The target is the thiamine biosynthesis protein ThiS, from the Bacteroidota/Chlorobiota group.

Target sequence: MTILVNGNTHDIEGEQTLEELLLEFEISKEMKGIAVALNDDVIPKKMWSDTKVQSSDRIEIIRAVQGG

Starting nanobody, numbered sequentially like the target: EVQLVESGGGLVQPGGSLRLSCAASGRTDSIKFMGWFRQAPGQEREFVALIRWDGDAADYSDSAKGRFTISRDNAKNTVYLQMNSLKPEDTGVYFCAALSRGTQLLDYWGQGTQVTVSS

Predicted structure:
């Protein structure tokens, strides 16, 4: 099934949680500079494992980046 | 183009309270989310709180939950961070950040406002 991550298409196989999807982007709950929204709803880290990703979902990852 | 200006930082004793403000200007109709990150000296910036610009959905770091509240005033294009029960480990520069629609890169950032919690 197909989803959007920061406006880019991603194909995922089978059912995944938000936590599992974020690990593909090398993002875990232990990281400090991360916030995530699903369909414009901000999802707390404690809910990442309980949030299932569905076809056509839109995921926005907000990550603090050290300035160049 | 979005510009962010933080205010409200200061020196406070442990257990005290502060309210931070972040005023947005420019192309504010493009904002999807606004939030707060903080940075202690020698540390990476860490997430504190985020709120959806057009709703009440919010998220907090573990260290902020129960003590901090993020809110917004769309009439003033301003986001607030109410910080209660402050601890010395909350000390740092607090940065406002915004994610706007139509960009792959986050982020507009403010200049930061210093919060110091010391007895």
């Amino acid at each position: 099934m197909t989803i959007l991550v920061n406006g880019n298409t991603h194909d995922i196989e089978g059912e995944q949680t938000l936590e599992e999807l974020l690990l593909e982007f090398e993002i875990s709950k232990e990281m400090k500079g991360i916030a995530v929204a699903l369909n414009d709803d901000v999802i707390p880290k404690k809910m990442w494992s309980d949030t299932k990703v569905q076809s056509s979902d839109r995921i926005e990852i907000i990550r603090a980046v050290q300035g160049g | 183009e979005v510009q962010l200006v933080e205010s409200g930082g200061g020196l406070v004793q442990p257990g005290g309270s502060l309210r931070l403000s972040c005023a947005a200007s420019g192309r504010t109709d493009s904002i999807k989310f606004m939030g707060w990150f903080r940075q202690a000296p020698g540390q990476e910036r860490e997430f504190v709180a985020l709120i959806r610009w057009d709703g009440d959905a919010a998220d907090y770091s573990d260290s902020a939950k129960g003590r901090f509240t993020i809110s917004r005033d769309n009439a003033k294009n301003t986001v607030y961070l109410q910080m209660n029960s402050l601890k010395p480990e909350d000390t740092g520069v607090y940065f406002c950040a915004a994610l706007s629609r139509g960009t792959q890169l986050l982020d507009y950032w403010g200049q930061g406002t210093q919060v110091t919690v010391s007895s």

Every structure and binding outcome here is a computer prediction, not a measurement.

Is the nanobody likely to gain or lose affinity with Asp59 to Gln in CDR2 and Leu99 to Gly in CDR3? The prediction is that it loses affinity. The model cannot place the binder reliably on ThiS before or after, so there are no contacts to explain the drop or divide it between the replacements. The starting design remains the running best.

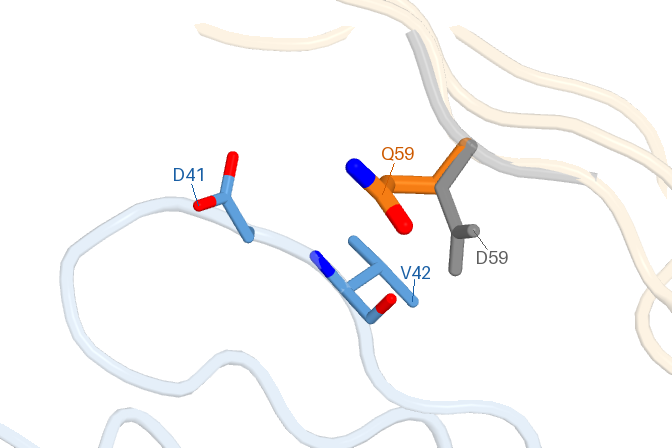
Asp59 to Gln near target Asp41 and Val42, with the old binder laid onto the new pose, the old side chain gray, the new one orange and target residues blue. Each close-up shows one of several predicted models, with close polar atoms joined by dashes; the text follows the consensus of the predictions, so the two can differ.

Is Arg52 to Ile, in CDR2, an upgrade over the running best? No, it is predicted to be a sideways move. Trading a long, positive side chain for a branched hydrophobic one leaves the binder's position just as uncertain, which tells us little about what this site needs. Arg52 stays.

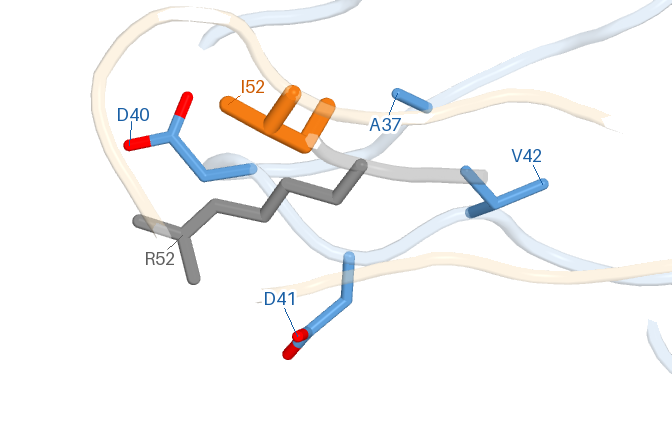
Arg52 to Ile, with target Ala37, Asp40, Asp41 and Val42.

Does Arg101 to Gly, in CDR3, make this a better binder? Yes, in the model it does. The nanobody now settles into a defined position, although Gly101 itself makes no lasting contact with ThiS. The benefit is presumably indirect: glycine may let the loop bend more easily, or the bulky, charged arginine may have been in the way. This design becomes the running best.

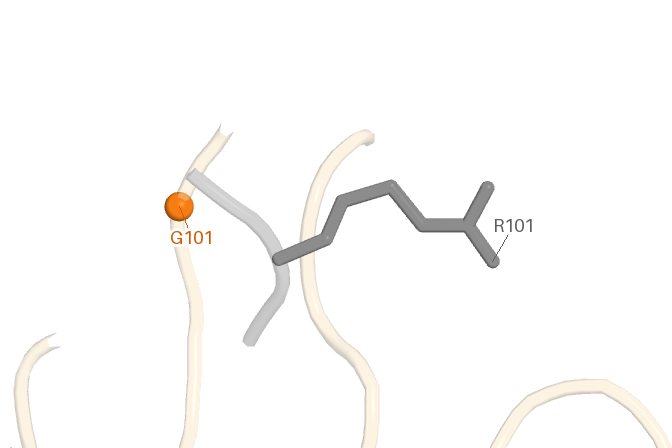
Arg101 to Gly, with no target residue near enough to be drawn.

Do Leu50 to Tyr in CDR2 and Thr103 to His in CDR3 reduce the binder's hold on the target? Yes, the predicted hold is greatly reduced. Leu50 rests against target Val42, while Thr103 only grazes target Asn6 and Gly7. With rings at both positions, the model no longer finds a convincing complex. Tyrosine may be too large for the space beside Val42, but either replacement could be responsible, and neither is kept.

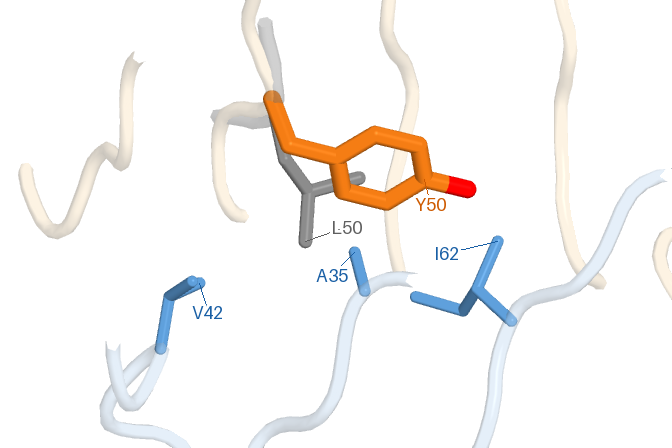
Leu50 to Tyr, with target Ala35, Val42 and Ile62.

Do Phe33 to Tyr in CDR1 and Ala58 to Thr in CDR2 tighten or loosen the modelled complex? They tighten it. Phe33 lies against target Ala37, Asp40, Val42 and Glu60. Tyrosine keeps all of these but Asp40 and adds a hydrogen bond to Glu60, whose carboxylate is a natural partner for a hydroxyl group. Thr58 brushes target Val42, where alanine had no regular contact, and the binder's Leu50 now reaches target Ala35.

The hydrogen bond is an appealing explanation, but the two replacements arrive together and the credit cannot be split. Both enter the running best.

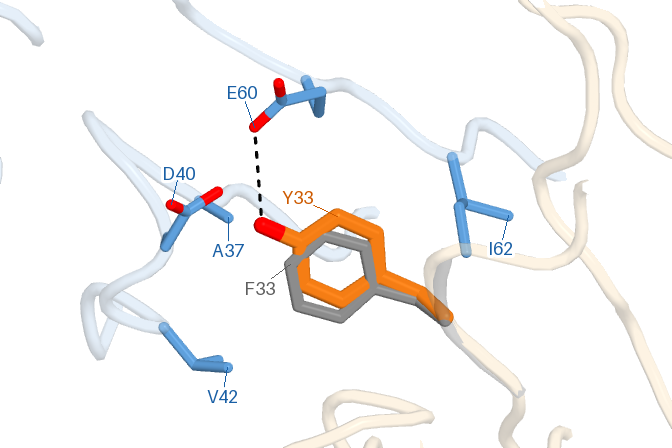
Phe33 to Tyr, with target Ala37, Asp40, Val42, Glu60 and Ile62.

Would Thr103 to Ile and Leu105 to Phe, both in CDR3, impair recognition of the target? Yes, recognition is predicted to suffer. Leu105 sits against target Asn6 and Glu60, and its backbone forms a hydrogen bond with the backbone of Asn6. Phenylalanine keeps the packing and extends it to Gly7, but that bond is gone, as is one between the binder's Gln104 and target Asn8. Ile103 also loses threonine's light touch on Asn6 and Gly7. The loop seems to have slipped from its best alignment, and the pair is dropped.

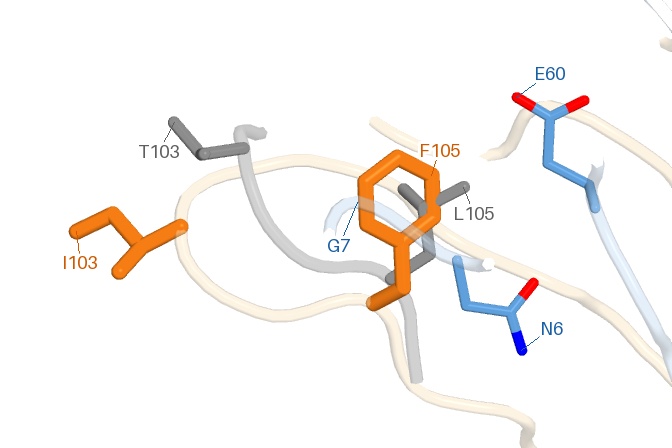
Leu105 to Phe and Thr103 to Ile, with target Asn6, Gly7 and Glu60.

Is Leu105 to His likely to gain or lose affinity? It is predicted to lose a great deal. Where leucine held CDR3 against target Asn6 and Glu60, histidine leaves the whole binder without a dependable placement. Histidine can in principle bond to a glutamate, but a flat, polar ring is apparently a poor substitute for leucine's shape here. Leu105 stays.

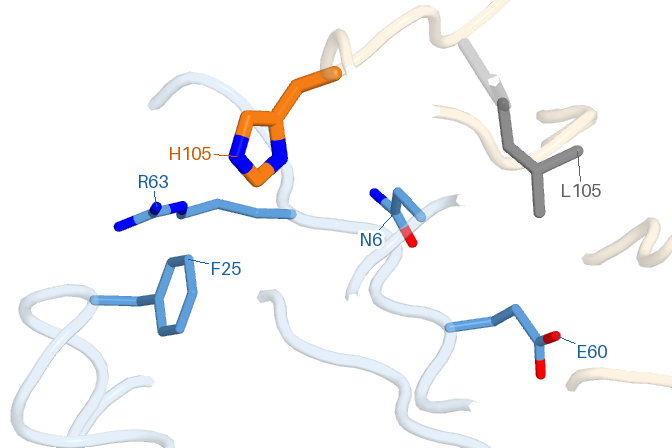
Leu105 to His, laid onto the earlier design's pose, with target Asn6, Phe25, Glu60 and Arg63.

Is Asp59 to Met an upgrade over the running best? No, it is a large predicted downgrade. The binder's Asp59 lies against Val42 and Pro44 in a target loop. Those nonpolar neighbors might seem to invite methionine, yet with it the model loses track of where the binder belongs. The contacts do not show why, though aspartate's short reach or its charge may matter. The replacement is discarded.

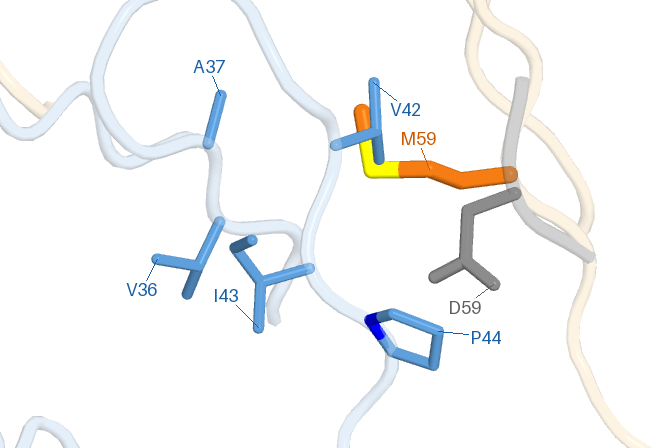
Asp59 to Met, laid onto the earlier design's pose, with target Val36, Ala37, Val42, Ile43 and Pro44.

Do Ser100 to Thr and Leu105 to Phe, both in CDR3, make a better binder? No, the model predicts a worse one. Neither serine nor threonine at position 100 stays in contact with ThiS. Phe105 again touches target Asn6, Gly7 and Glu60, and again both the backbone bond to Asn6 and the bond from the binder's Gln104 to target Asn8 disappear.

The binder's Lys32 gains a salt bridge to target Asp40, and its Leu50 meets target Ile62, but these evidently do not cover the loss. The running best is unchanged.

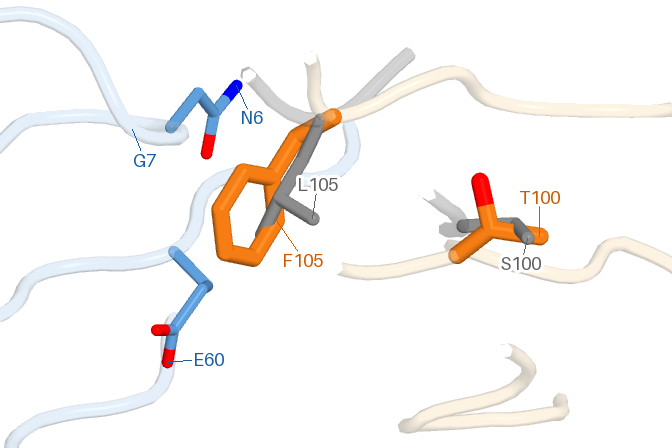
Leu105 to Phe and Ser100 to Thr, with target Asn6, Gly7 and Glu60.

Does Leu105 to Ser reduce how well the binder holds on? Yes, the modelled hold is much weaker. The small serine still touches target Asn6, but it loses the backbone bond and no longer reaches Glu60. The effects spread across the binder: Tyr33 gives up its hydrogen bond to target Glu60, Leu50 leaves target Ala35, and Arg52 loses its salt bridge to target Asp40.

Asp40 instead pairs with the binder's Lys32 and accepts a backbone hydrogen bond from Tyr33. This rearrangement suggests that leucine helps seat the entire nanobody, and it stays.

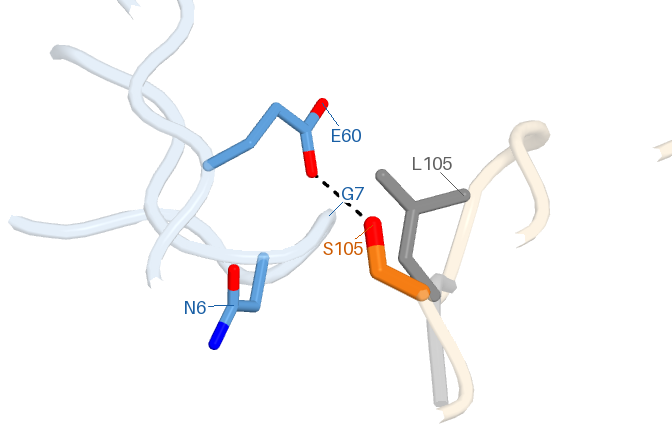
Leu105 to Ser, with target Asn6, Gly7 and Glu60.

Does Leu99 to Met, in CDR3, tighten or loosen the complex? In the model, it loosens it sharply. Leu99 presses against Glu60 and Ile62 on a target strand, and with methionine no trustworthy arrangement emerges. Both side chains are hydrophobic and similar in volume, so shape is the likelier issue: a flexible, unbranched chain may not fill the space as leucine's forked tip does. Leu99 is retained.

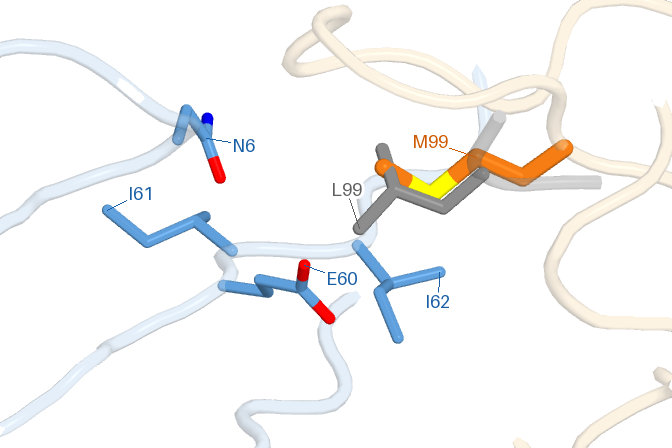
Leu99 to Met, with target Asn6, Glu60, Ile61 and Ile62.

Would Asp59 to Leu impair recognition of ThiS? Yes, and the predicted damage is severe. Aspartate's contacts with target Val42 and Pro44 give way to a complex the model cannot pin down. Leucine is closer to aspartate in shape than methionine is, so the shared result hints that polarity or negative charge matters here, even with no salt bridge to show for it. Asp59 stays.

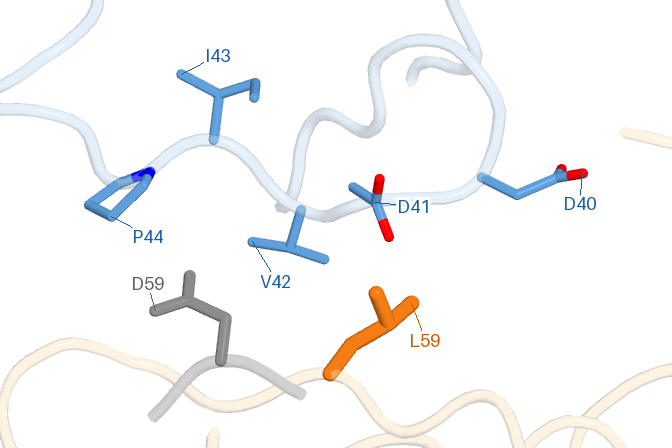
Asp59 to Leu, with target Asp40, Asp41, Val42, Ile43 and Pro44.

Is Leu105 to Phe, on its own, likely to gain or lose affinity? The model expects a loss. The ring adds contact with target Gly7, and the binder's Lys32 and Leu50 again pick up target Asp40 and Ile62. But the hydrogen bonds from CDR3 to target Asn6 and Asn8 both vanish, so phenylalanine alone is enough to break them.

Position 105 appears to need a hydrophobic side chain that fits without displacing the backbone. Phenylalanine costs less than histidine or serine, but leucine remains in the running best.

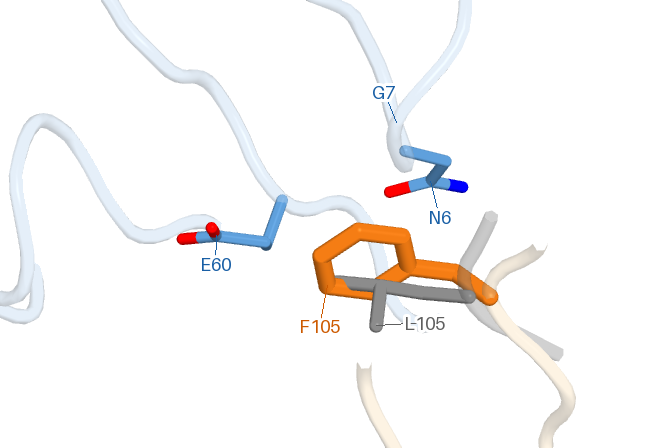
Leu105 to Phe, with target Asn6, Gly7 and Glu60.

Is Gln104 to Gly, in CDR3, an upgrade? No, it is a steep downgrade in the prediction. Gln104 lies along target Asn8 and hydrogen bonds to it, a good match between two amide-bearing residues. Glycine has no side chain to offer and makes the loop more flexible, and either effect could explain why the binder's placement becomes uncertain. Gln104 is kept.

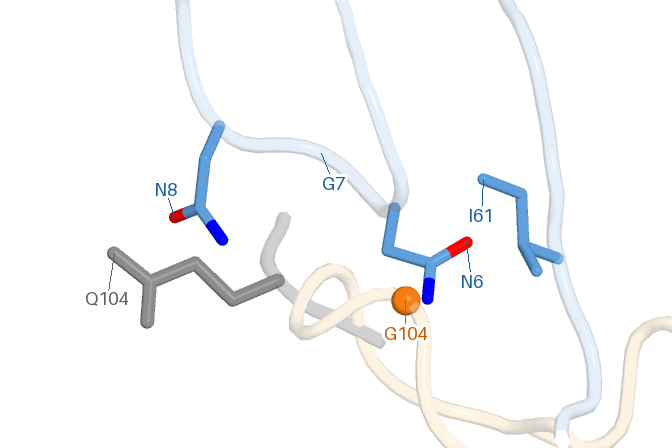
Gln104 to Gly, laid onto the earlier design's pose, with target Asn6, Gly7, Asn8 and Ile61.

Does Ala57 to Trp, in CDR2, make this a better binder? No, it is predicted to make a far worse one. Alanine just skims target Asp40 and Val42, and with tryptophan the model cannot settle on a binding position. The light contact probably does not mean there is room for a double ring against this target loop. The replacement is set aside.

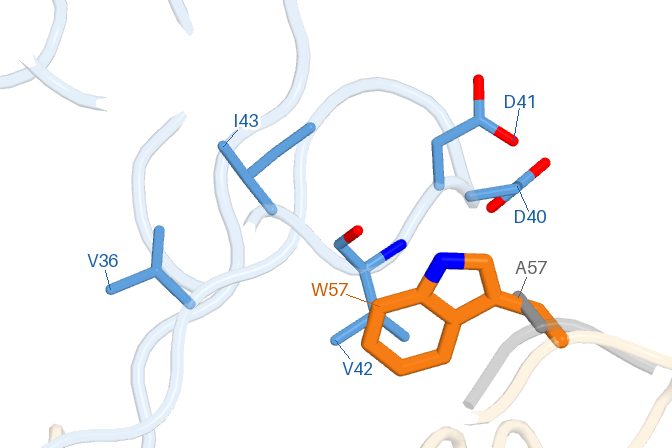
Ala57 to Trp, laid onto the earlier design's pose, with target Val36, Asp40, Asp41, Val42 and Ile43.

Does Ala57 to Ser reduce the binder's hold? No, the predicted hold becomes firmer. In place of alanine's faint contacts with target Asp40 and Val42, serine makes a hydrogen bond to the backbone of Val42. Loops often leave backbone groups available for bonding, and serine's hydroxyl can reach one with little added bulk. That plausibly explains why it suits a site where tryptophan does not. Ser57 joins the running best.

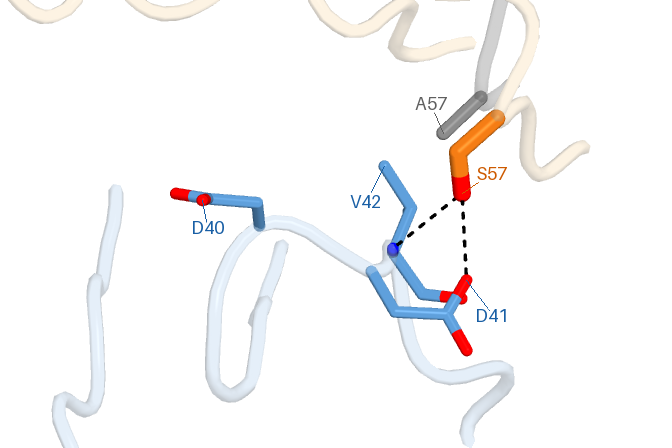
Ala57 to Ser, with target Asp40, Asp41 and Val42.

Do Tyr33 to Phe and Leu99 to Ile tighten or loosen the modelled complex? They loosen it considerably. Phe33 keeps target Ala37 and Val42 and picks up Asp40, but loses both the packing and the hydrogen bond with Glu60. Ile99 keeps target Ile62 and also lets go of Glu60.

The binder's framework shifts too. Its Glu44 leaves target Lys32 and Gln66, and its Arg45 loses a backbone hydrogen bond to Gln66, while its Phe47 meets target Gly33. The binder's own Lys32 gains a salt bridge to target Asp40 but comes close to the like-charged target Arg58. Losing hold of Glu60 is a plausible cause, though neither replacement can be singled out, and both are dropped.

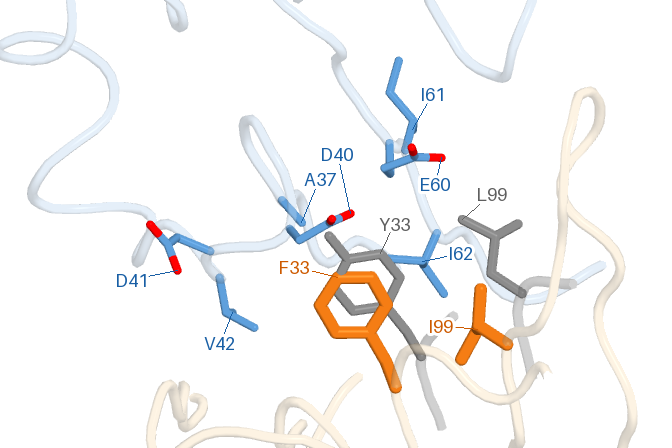
Tyr33 to Phe and Leu99 to Ile, with target Ala37, Asp40, Asp41, Val42, Glu60, Ile61 and Ile62.

Would Thr58 to Leu, in CDR2, impair recognition of the target? No, recognition is predicted to improve. Leucine only brushes target Val42, just as threonine did, so its own contact does not explain the gain. The changes are nearby, where the binder's Leu50 now reaches target Ile62 and its Ser57 rests against target Asp41. Leucine may help CDR2 sit more snugly, and it is carried forward.

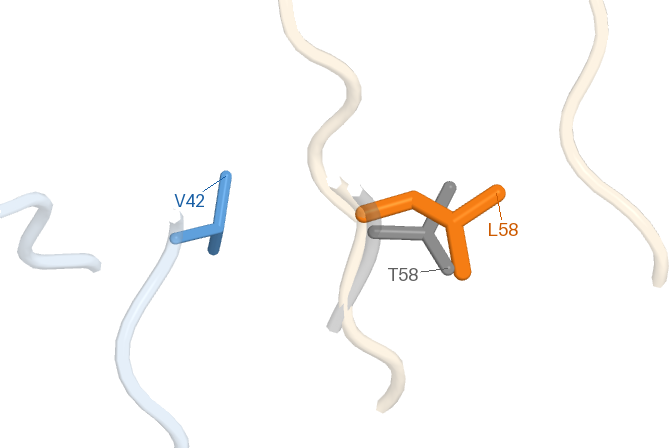
Thr58 to Leu, with target Val42.

This last design is the best overall. It differs from the start by Phe33 to Tyr, Ala57 to Ser, Ala58 to Leu and Arg101 to Gly, and it has far better predicted binding and a confidently modelled interface.

Final sequence: EVQLVESGGGLVQPGGSLRLSCAASGRTDSIKYMGWFRQAPGQEREFVALIRWDGDSLDYSDSAKGRFTISRDNAKNTVYLQMNSLKPEDTGVYFCAALSGGTQLLDYWGQGTQVTVSS

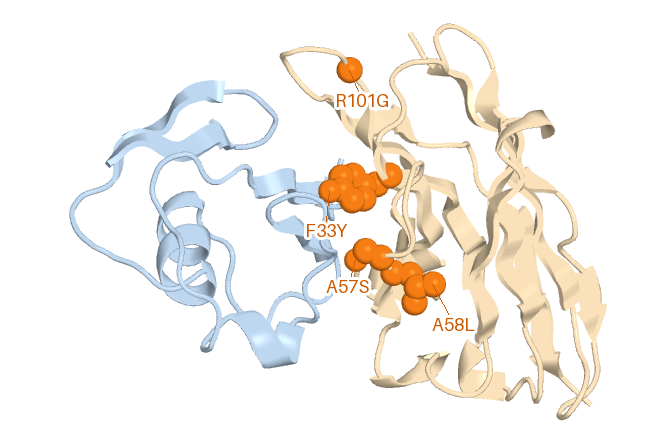
The whole final complex, with the target pale blue, the binder pale orange and side chains that differ from the start as orange spheres.

The predictions favor a binder that covers the target's nonpolar Ala35, Ala37, Val42 and Ile62 with closely fitted side chains: leucines at 50 and 99, and a tyrosine at 33 that also bonds to target Glu60. In CDR3, they favor Gln104 and Leu105 for their hydrogen bonds to target Asn8 and Asn6, with glycine at 101. Along the target loop from Asp40 to Pro44, they favor a small hydroxyl at 57, leucine at 58 and aspartate at 59, with the binder's Arg52 supplying a salt bridge to Asp40.

The framework contributes too, though it goes untested. The binder's Phe37 and Trp109 cover target Ile62 and Ala64, and its Arg45 and Phe47 make backbone hydrogen bonds with target Gln66 and Lys32. Its Lys65 remains near the like-charged target Lys46.

The predictions disfavor a large ring at 57, hydrophobic replacements at 59, methionine at 99, glycine at 104, and a ring or a small polar residue at 105. On this surface, they reward keeping the hydrogen bonds to Asn6, Asn8 and Glu60 over picking up extra contacts at their expense.